# Reading a nanobody interface one side chain at a time

Our target was a thiol-disulfide isomerase/thioredoxin from Pseudomonadota.

Target sequence: MPLHRRTLIASTAALAATATLGWLATRRTPAPETRFTLLDGGTLDTAALHGRVTLVNFWATTCVTCVGEMPQMIQTYRTYRDRGLELLAVAMAYDPPEQVRRFVQTRQLPFLVGLDGSGEAARRWGDVQATPTTYLLDRQGRIDQRYVGAPDFAQLHTRIDTLLAA

Starting nanobody: EVQLVESGGGVVQPGGSLRLSCAASGFTVSSNYMYWYRQAAGIERELIARIGRGGFTLYVDSVKGRFTISRDNSENTMYLQMNSLRAEDTGLYYCAKSPEDLAYPTFAIWGQGTLVTVSS

Folding the sequences together gives this model.
């Protein structure tokens, strides 16, 4: 084979292999299709989140760790909301709706709040039992990260930055 | 000073359409959660639609598929397109905003409302 033909073939194969490895490294599982009931009586389908980077946070007003991380969740939302971040905080089935409403109003939560009264959302999302559990979704509604317990917020912000830049 | 002025209400037959407008001043519509509520006689105001700062829309089930909330950022105006109107849609329609850009405020800043009457 001529030298430049072998060089051209090798360069093309290397670019294809790099592209394939990049694609495999970025594959993510779609979040479960879910219709969330919102605190104000509306509904939100997971398909409606496409186009945004989303945090889906399973929490309860009675969860000490959840309450303790709430200031940083508020700060994260406010830092990124104008760049395309959405946040849905899904209250667990055992959390009474009026207690959730009171918490949301008293603490002035700036993001969306869901009620999982049937427990179906927690079951669909990997049988969430421990709170907080937080999913980070990319703009296509695929799961990038799953945090059980309070996330490392520095690492979380790095991931959000990456997903918003994609 | 924040002000919201609704317009476009009127009398329409069942199955008809109306488009409501909410002209805003003193703030930017695109930077806020904005809402449409309605109030039938003798009933408390109920949320019907919400639009967020990224254009993300939410509807209650009773209007989903029939009503469309939108905004025109160049006119600083929010809209509610109401199609397939029914008698139970009759009421006073209010636009509203959160005073601190909260998703679930304890109170809202309201317009004066525009009346929609659906009658045969």
């Amino acid at each position: 084979m001529p030298l430049h033909r072998r060089t051209l073939i090798a360069s093309t194969a290397a670019l294809a292999a790099t592209a394939t490895l990049g694609w495999l490294a970025t594959r993510r599982t779609p979040a479960p299709e879910t219709r969330f009931t919102l605190l104000d009586g509306g509904t939100l389908d997971t398909a409606a989140l496409h186009g945004r980077v989303t945090l889906v946070n399973f929490w309860a007003t009675t969860c000490v760790t959840c309450v303790g991380e709430m200031p940083q969740m508020i700060q994260t939302y406010r830092t990124y909301r104008d760049r395309g971040l959405e946040l849905l905080a899904v209250a667990m089935a055992y959390d009474p709706p009026e207690q959730v409403r009171r918490f949301v109003q008293t603490r002035q939560l700036p993001f969306l709040v869901g009620l999982d009264g049937s427990g179906e959302a927690a079951r669909r999302w990997g049988d969430v039992q421990a709170t907080p559990t937080t999913y980070l979704l990319d703009r296509q509604g695929r799961i990038d990260q799953r945090y059980v317990g309070a996330p490392d917020f520095a690492q979380l912000h790095t991931r959000i930055d990456t997903l918003l830049a994609a | 000073e924040v002000q919201l002025v609704e317009s476009g209400g009127g009398v329409v037959q069942p199955g008809g359409s109306l488009r409501l407008s909410c002209a805003a001043s003193g703030f930017t519509v695109s930077s806020n959660y904005m809402y449409w509520y309605r109030q039938a006689a003798g009933i408390e105001r109920e949320l019907i639609a919400r639009i967020g700062r990224g254009g993300f829309t939410l509807y209650v089930d009773s209007v989903k598929g029939r009503f469309t909330i939108s905004r025109d950022n160049s006119e600083n105006t929010m809209y509610l397109q109401m199609n397939s109107l029914r008698a139970e849609d009759t009421g006073l329609y209010y636009c509203a905003k959160s005073p601190e850009d909260l998703a679930y405020p304890t109170f809202a800043i309201w317009g004066q409302g525009t009346l929609v009457t659906v009658s045969s």

Every verdict on binding here came from scoring predicted structures, so neither structures nor outcomes were measured.

## 1. R50I

We began with R50I in the binder's CDR2 (numbering each chain sequentially), which gave a poorer predicted binder than the starting design, our baseline. R50 had formed a salt bridge with target D40. The variant could not be placed reliably, but isoleucine carries no charge, so losing that pairing was the likely cost.

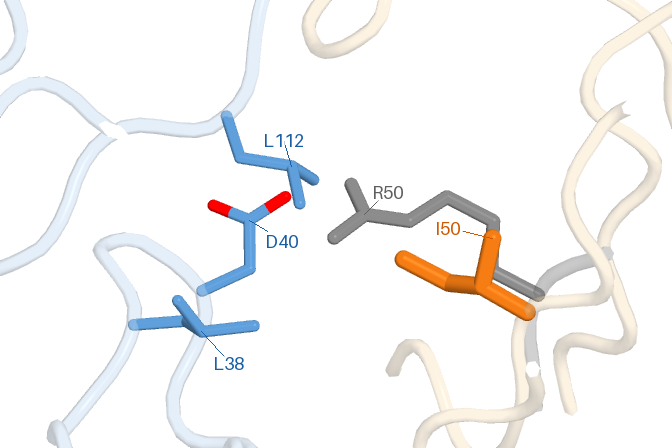
R50I with target L38, D40 and L112, showing the old side chain in gray, the new one in orange and target residues in blue. Dashes in these pictures mark polar contacts in a single prediction; only those that persist from model to model count as bonds in the text.

## 2. F56R

Further along CDR2, F56R was predicted to be damaging. The phenylalanine had rested against target L44, A48, R52 and L112. No dependable model emerged for arginine, though we could infer a mismatch: a positive charge facing a largely nonpolar patch with another arginine at its edge.

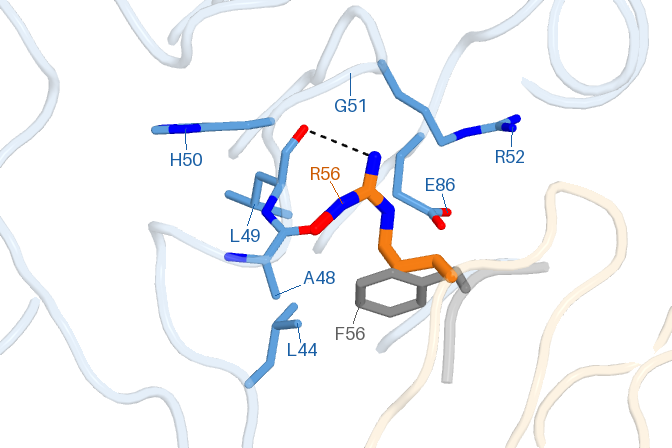
F56R with nearby target residues, including L44, A48, R52 and E86.

## 3. A103L

In CDR3, A103L was inferior by the score. Alanine had touched target F111, and you might have expected a larger hydrophobic group to suit that neighbour. Perhaps the branched leucine fitted awkwardly, but its placement was too uncertain to tell.

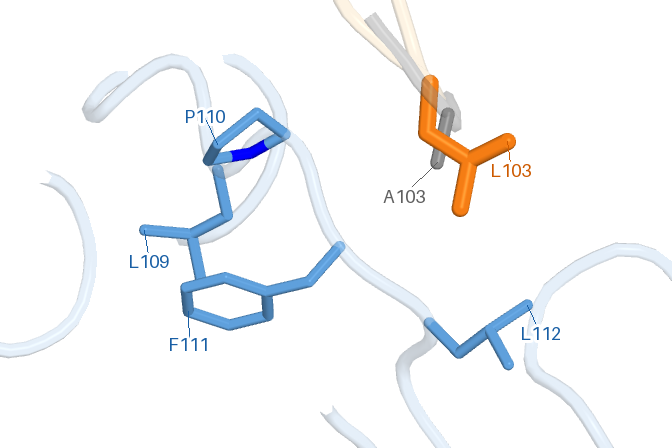
A103L beside target L109, P110, F111 and L112.

## 4. Y59F

The CDR2 change Y59F made a poorer predicted binder. Tyrosine had only grazed target G42 and T43, and the variant had no trustworthy pose. Removing the hydroxyl apparently mattered, although such faint contacts did not explain why.

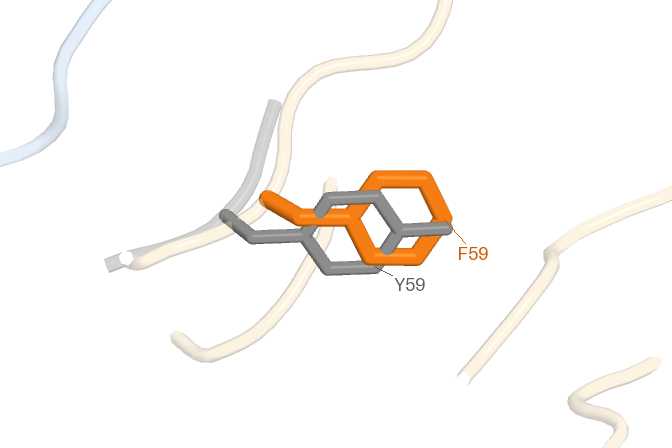
Y59F, with no target residue close enough to be drawn.

## 5. G55F

G55F, also in CDR2, was predicted to be tolerated, scoring about level with the baseline. Glycine and phenylalanine alike just brushed target R52, so the added ring seemed to find little to hold. The change was not kept.

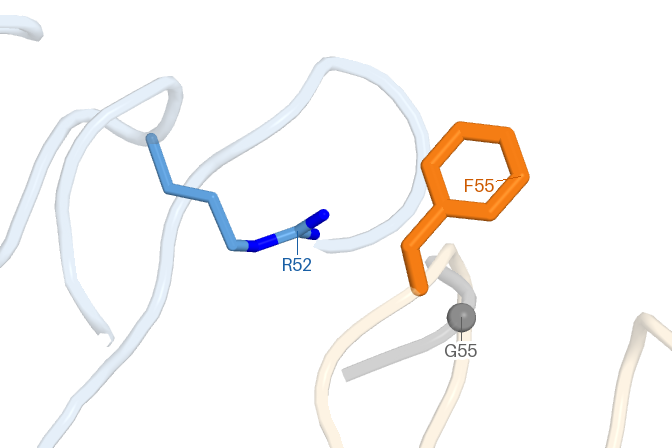
G55F near target R52.

## 6. G54F

Next door, G54F was neither superior nor inferior by the score. Glycine's backbone hydrogen bond to target R52 gave way to phenylalanine lying against the same residue. One interaction may have compensated for the other, and the baseline stayed as it was.

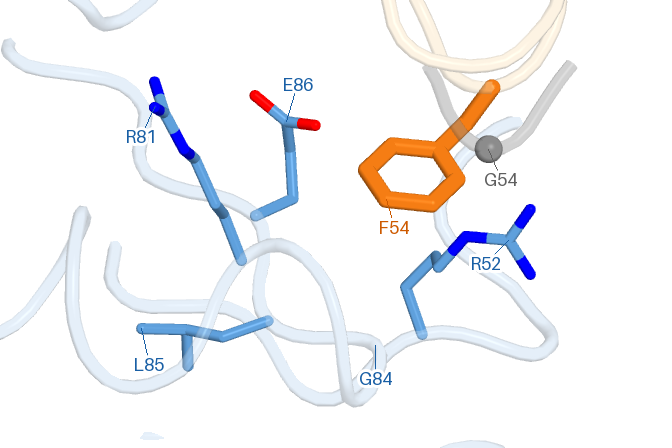
G54F with target R52, R81, G84, L85 and E86.

## 7. R53I

R53I in CDR2 was predicted to be damaging. Binder R53 had sat close to target R81, seemingly an unwelcome meeting of positive charges. But the two had also been packed together, and that contact may have outweighed the repulsion. The prediction left isoleucine's own contacts unresolved.

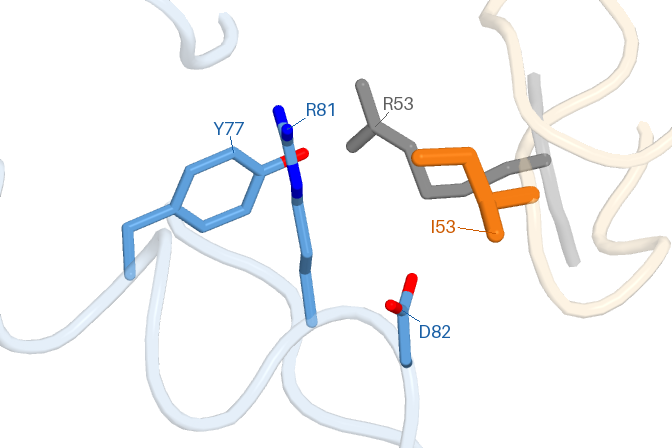
R53I with target Y77, R81 and D82.

## 8. A103Q

Back in CDR3, A103Q produced a better predicted binder and became the baseline. Where alanine had met only target F111, glutamine lay against F111 and L112 and hydrogen-bonded to Y77 and the backbone of P110. Its flexible stem apparently supplied packing while its amide reached polar partners. Elsewhere, binder D61 gained a hydrogen bond to target T43, and binder F56 lost contact with target L112.

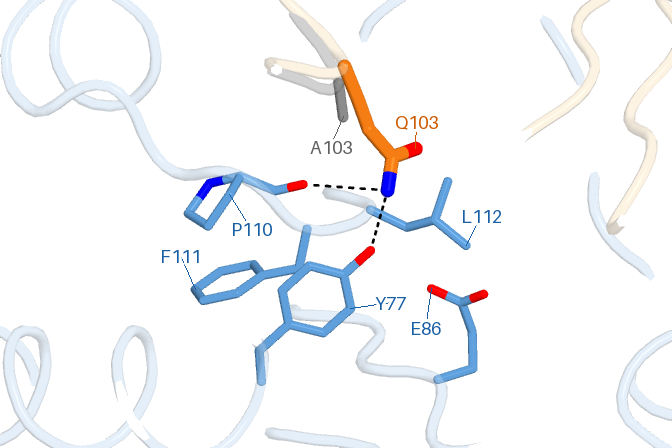
A103Q among target Y77, E86, P110, F111 and L112.

## 9. Y59R

With Q103 carried forward, Y59R was inferior to the baseline by the score. This CDR2 tyrosine had been only marginally in touch with the target in the starting model, and the arginine variant could not be positioned with confidence. Once more, the contacts offered no explanation.

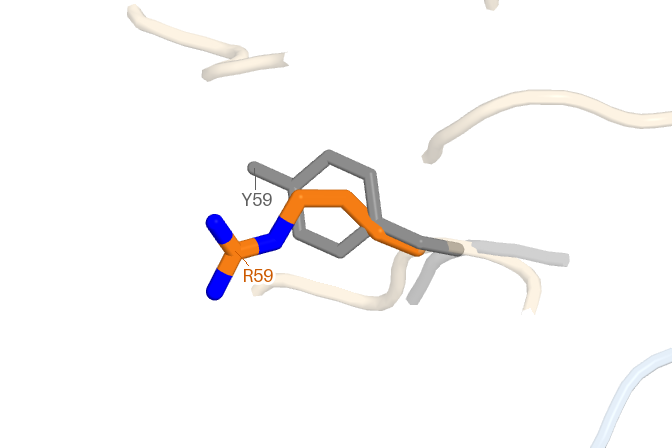
Y59R, with no target residue within drawing distance.

## 10. L58H

L58H in CDR2 yielded a far poorer predicted binder. Leucine had nestled against target L38 and L44. We had no reliable structure for the variant, but a polar imidazole was plausibly a bad match for those hydrocarbon side chains, which offer it no hydrogen bonds.

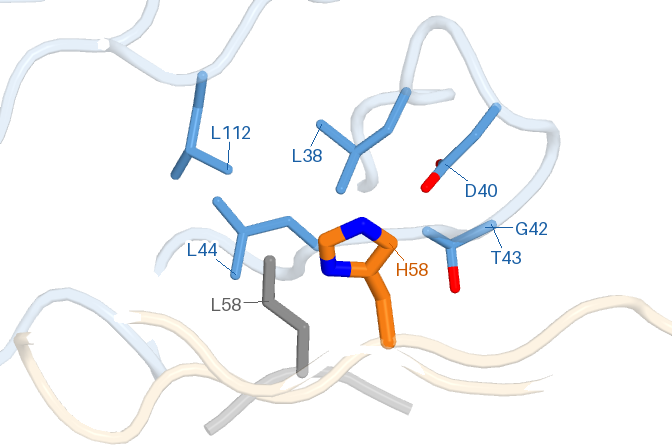
L58H with surrounding target residues, including L38, G42, L44 and L112.

## 11. F56G

F56G was predicted to be severely damaging. In this baseline, the CDR2 ring had leaned on target L44, L49 and R52. Although the variant's binding mode was uncertain, removing the side chain presumably left that patch uncovered and may also have loosened the loop.

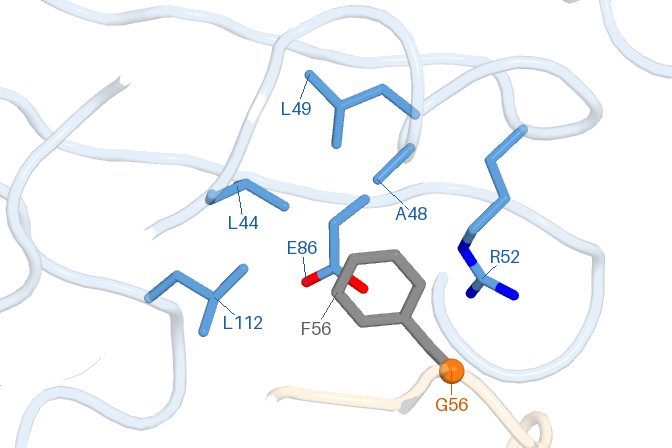
F56G laid onto the earlier design's pose, with target L44, A48, L49, R52, E86 and L112.

## 12. Y104F

By the score, the CDR3 change Y104F was far inferior. Tyrosine had been lodged among target L39, D40, V104, L112 and V113, with a hydrogen bond to the V113 backbone. Phenylalanine kept the ring yet gave no convincing pose. The natural inference was that the hydroxyl anchored this residue by satisfying a backbone group in largely nonpolar surroundings.

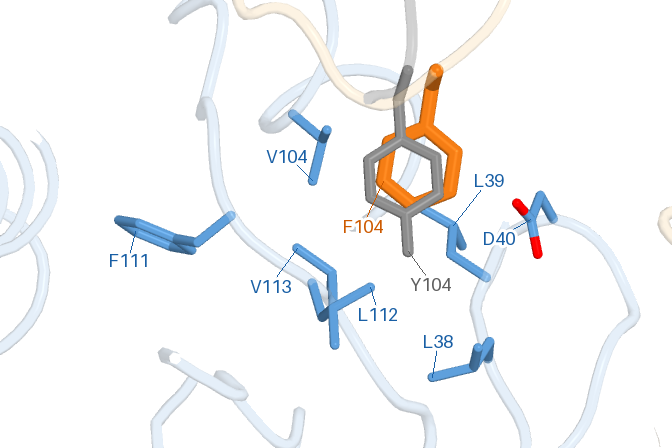
Y104F amid target residues including L39, D40, V104, L112 and V113.

## 13. Q103F

Q103F, one residue earlier, made a much poorer predicted binder. Glutamine's hydrogen bonds to target Y77 and the P110 backbone were beyond phenylalanine's chemistry, and we could not tell whether any contact with F111 and L112 survived. Together with A103L, this suggested that hydrophobic bulk did not suit the site.

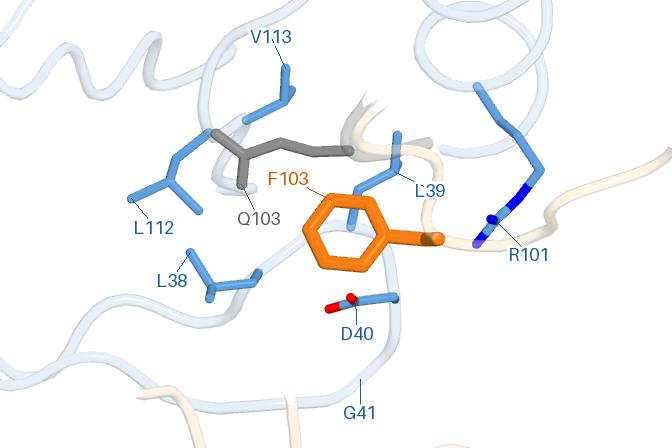
Q103F laid onto the earlier design's pose, with target residues including L39, D40, R101, L112 and V113.

## 14. F56L

F56L was predicted to be strongly advantageous, and it joined Q103 in the baseline. Phenylalanine had contacted target L44, L49 and R52, whereas leucine met L44, A48, R52 and E86. Binder G54 also regained the backbone hydrogen bond to target R52 seen in the starting design. A smaller nonpolar group may have let CDR2 settle while still covering the patch, which neither arginine nor glycine seemed able to do.

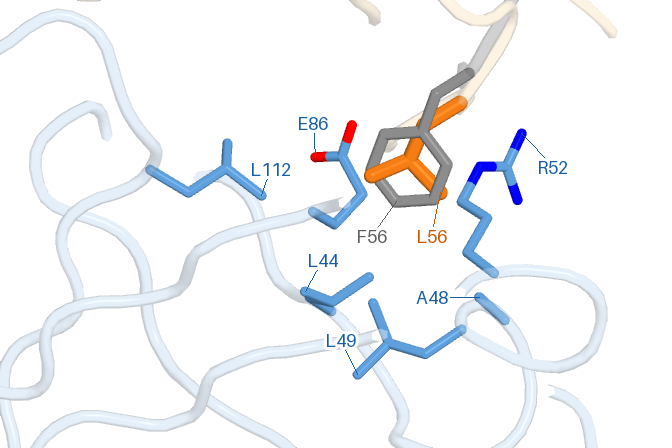
F56L with target L44, A48, L49, R52, E86 and L112.

## 15. L58I

L58I gave a far better predicted binder and was kept. Leucine had touched target L38 and L44; isoleucine retained L38 and reached G42 and L112 instead of L44. In the binder's framework, D61 now pressed against target T43, and K64 gained a hydrogen bond to that threonine's backbone. Moving the branch point probably improved the fit while preserving the nonpolar character that histidine lacked.

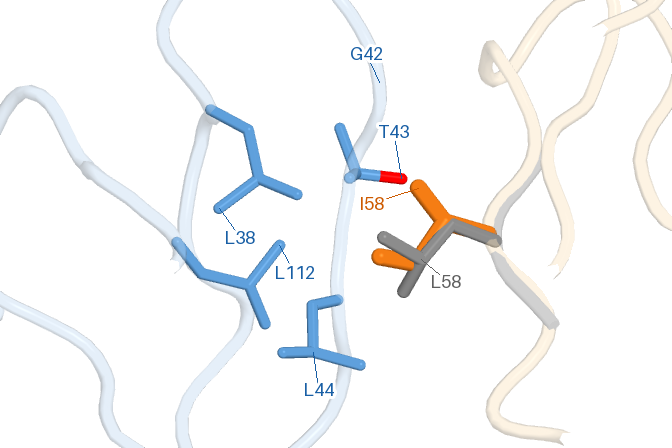
L58I with target L38, G42, T43, L44 and L112.

## What the predictions favored

The best design combined A103Q+F56L+L58I. It was far superior to the start by the score, and its interface was modelled with confidence.

Final sequence: EVQLVESGGGVVQPGGSLRLSCAASGFTVSSNYMYWYRQAAGIERELIARIGRGGLTIYVDSVKGRFTISRDNSENTMYLQMNSLRAEDTGLYYCAKSPEDLQYPTFAIWGQGTLVTVSS

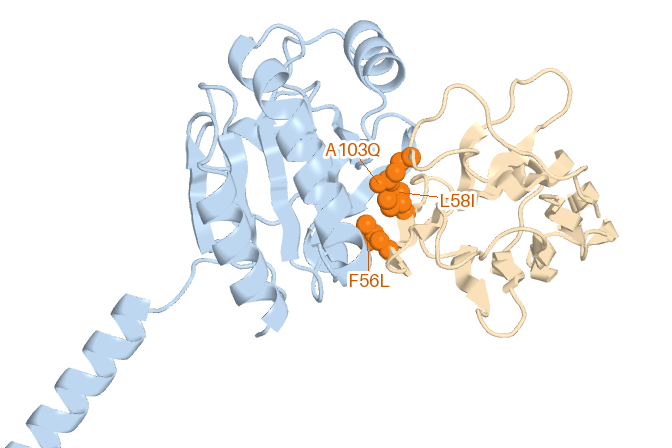
The whole final complex, with the target in pale blue, the binder in pale orange and the side chains changed by A103Q+F56L+L58I as orange spheres.

So what did this target want from a binder? In CDR2, the predictions favored medium-sized aliphatic side chains, L56 and I58, over the patch around target L38, L44 and L112. In CDR3, they favored residues that combined packing with a polar tip: Q103 reaching target Y77 and the P110 backbone, and Y104 reaching the target's V113 backbone.

Around these, the predictions supported keeping binder R50 opposite target D40, and binder R53, which in the final model formed a salt bridge with target D82. Tyrosine was preferred at binder position 59, although its final hydrogen bond to target T43 ran between backbones and did not explain that preference. Further modelled salt bridges joined binder D61 to target R35, binder K64 to target D45, and binder D101 to target R78 and R81, but no trial tested them.

Added bulk at binder positions 54 and 55 brought no predicted gain. The changes to avoid were isoleucine at 50 or 53, arginine or glycine at 56, histidine at 58, phenylalanine or arginine at 59, large hydrophobic groups at 103 and loss of the hydroxyl at 104.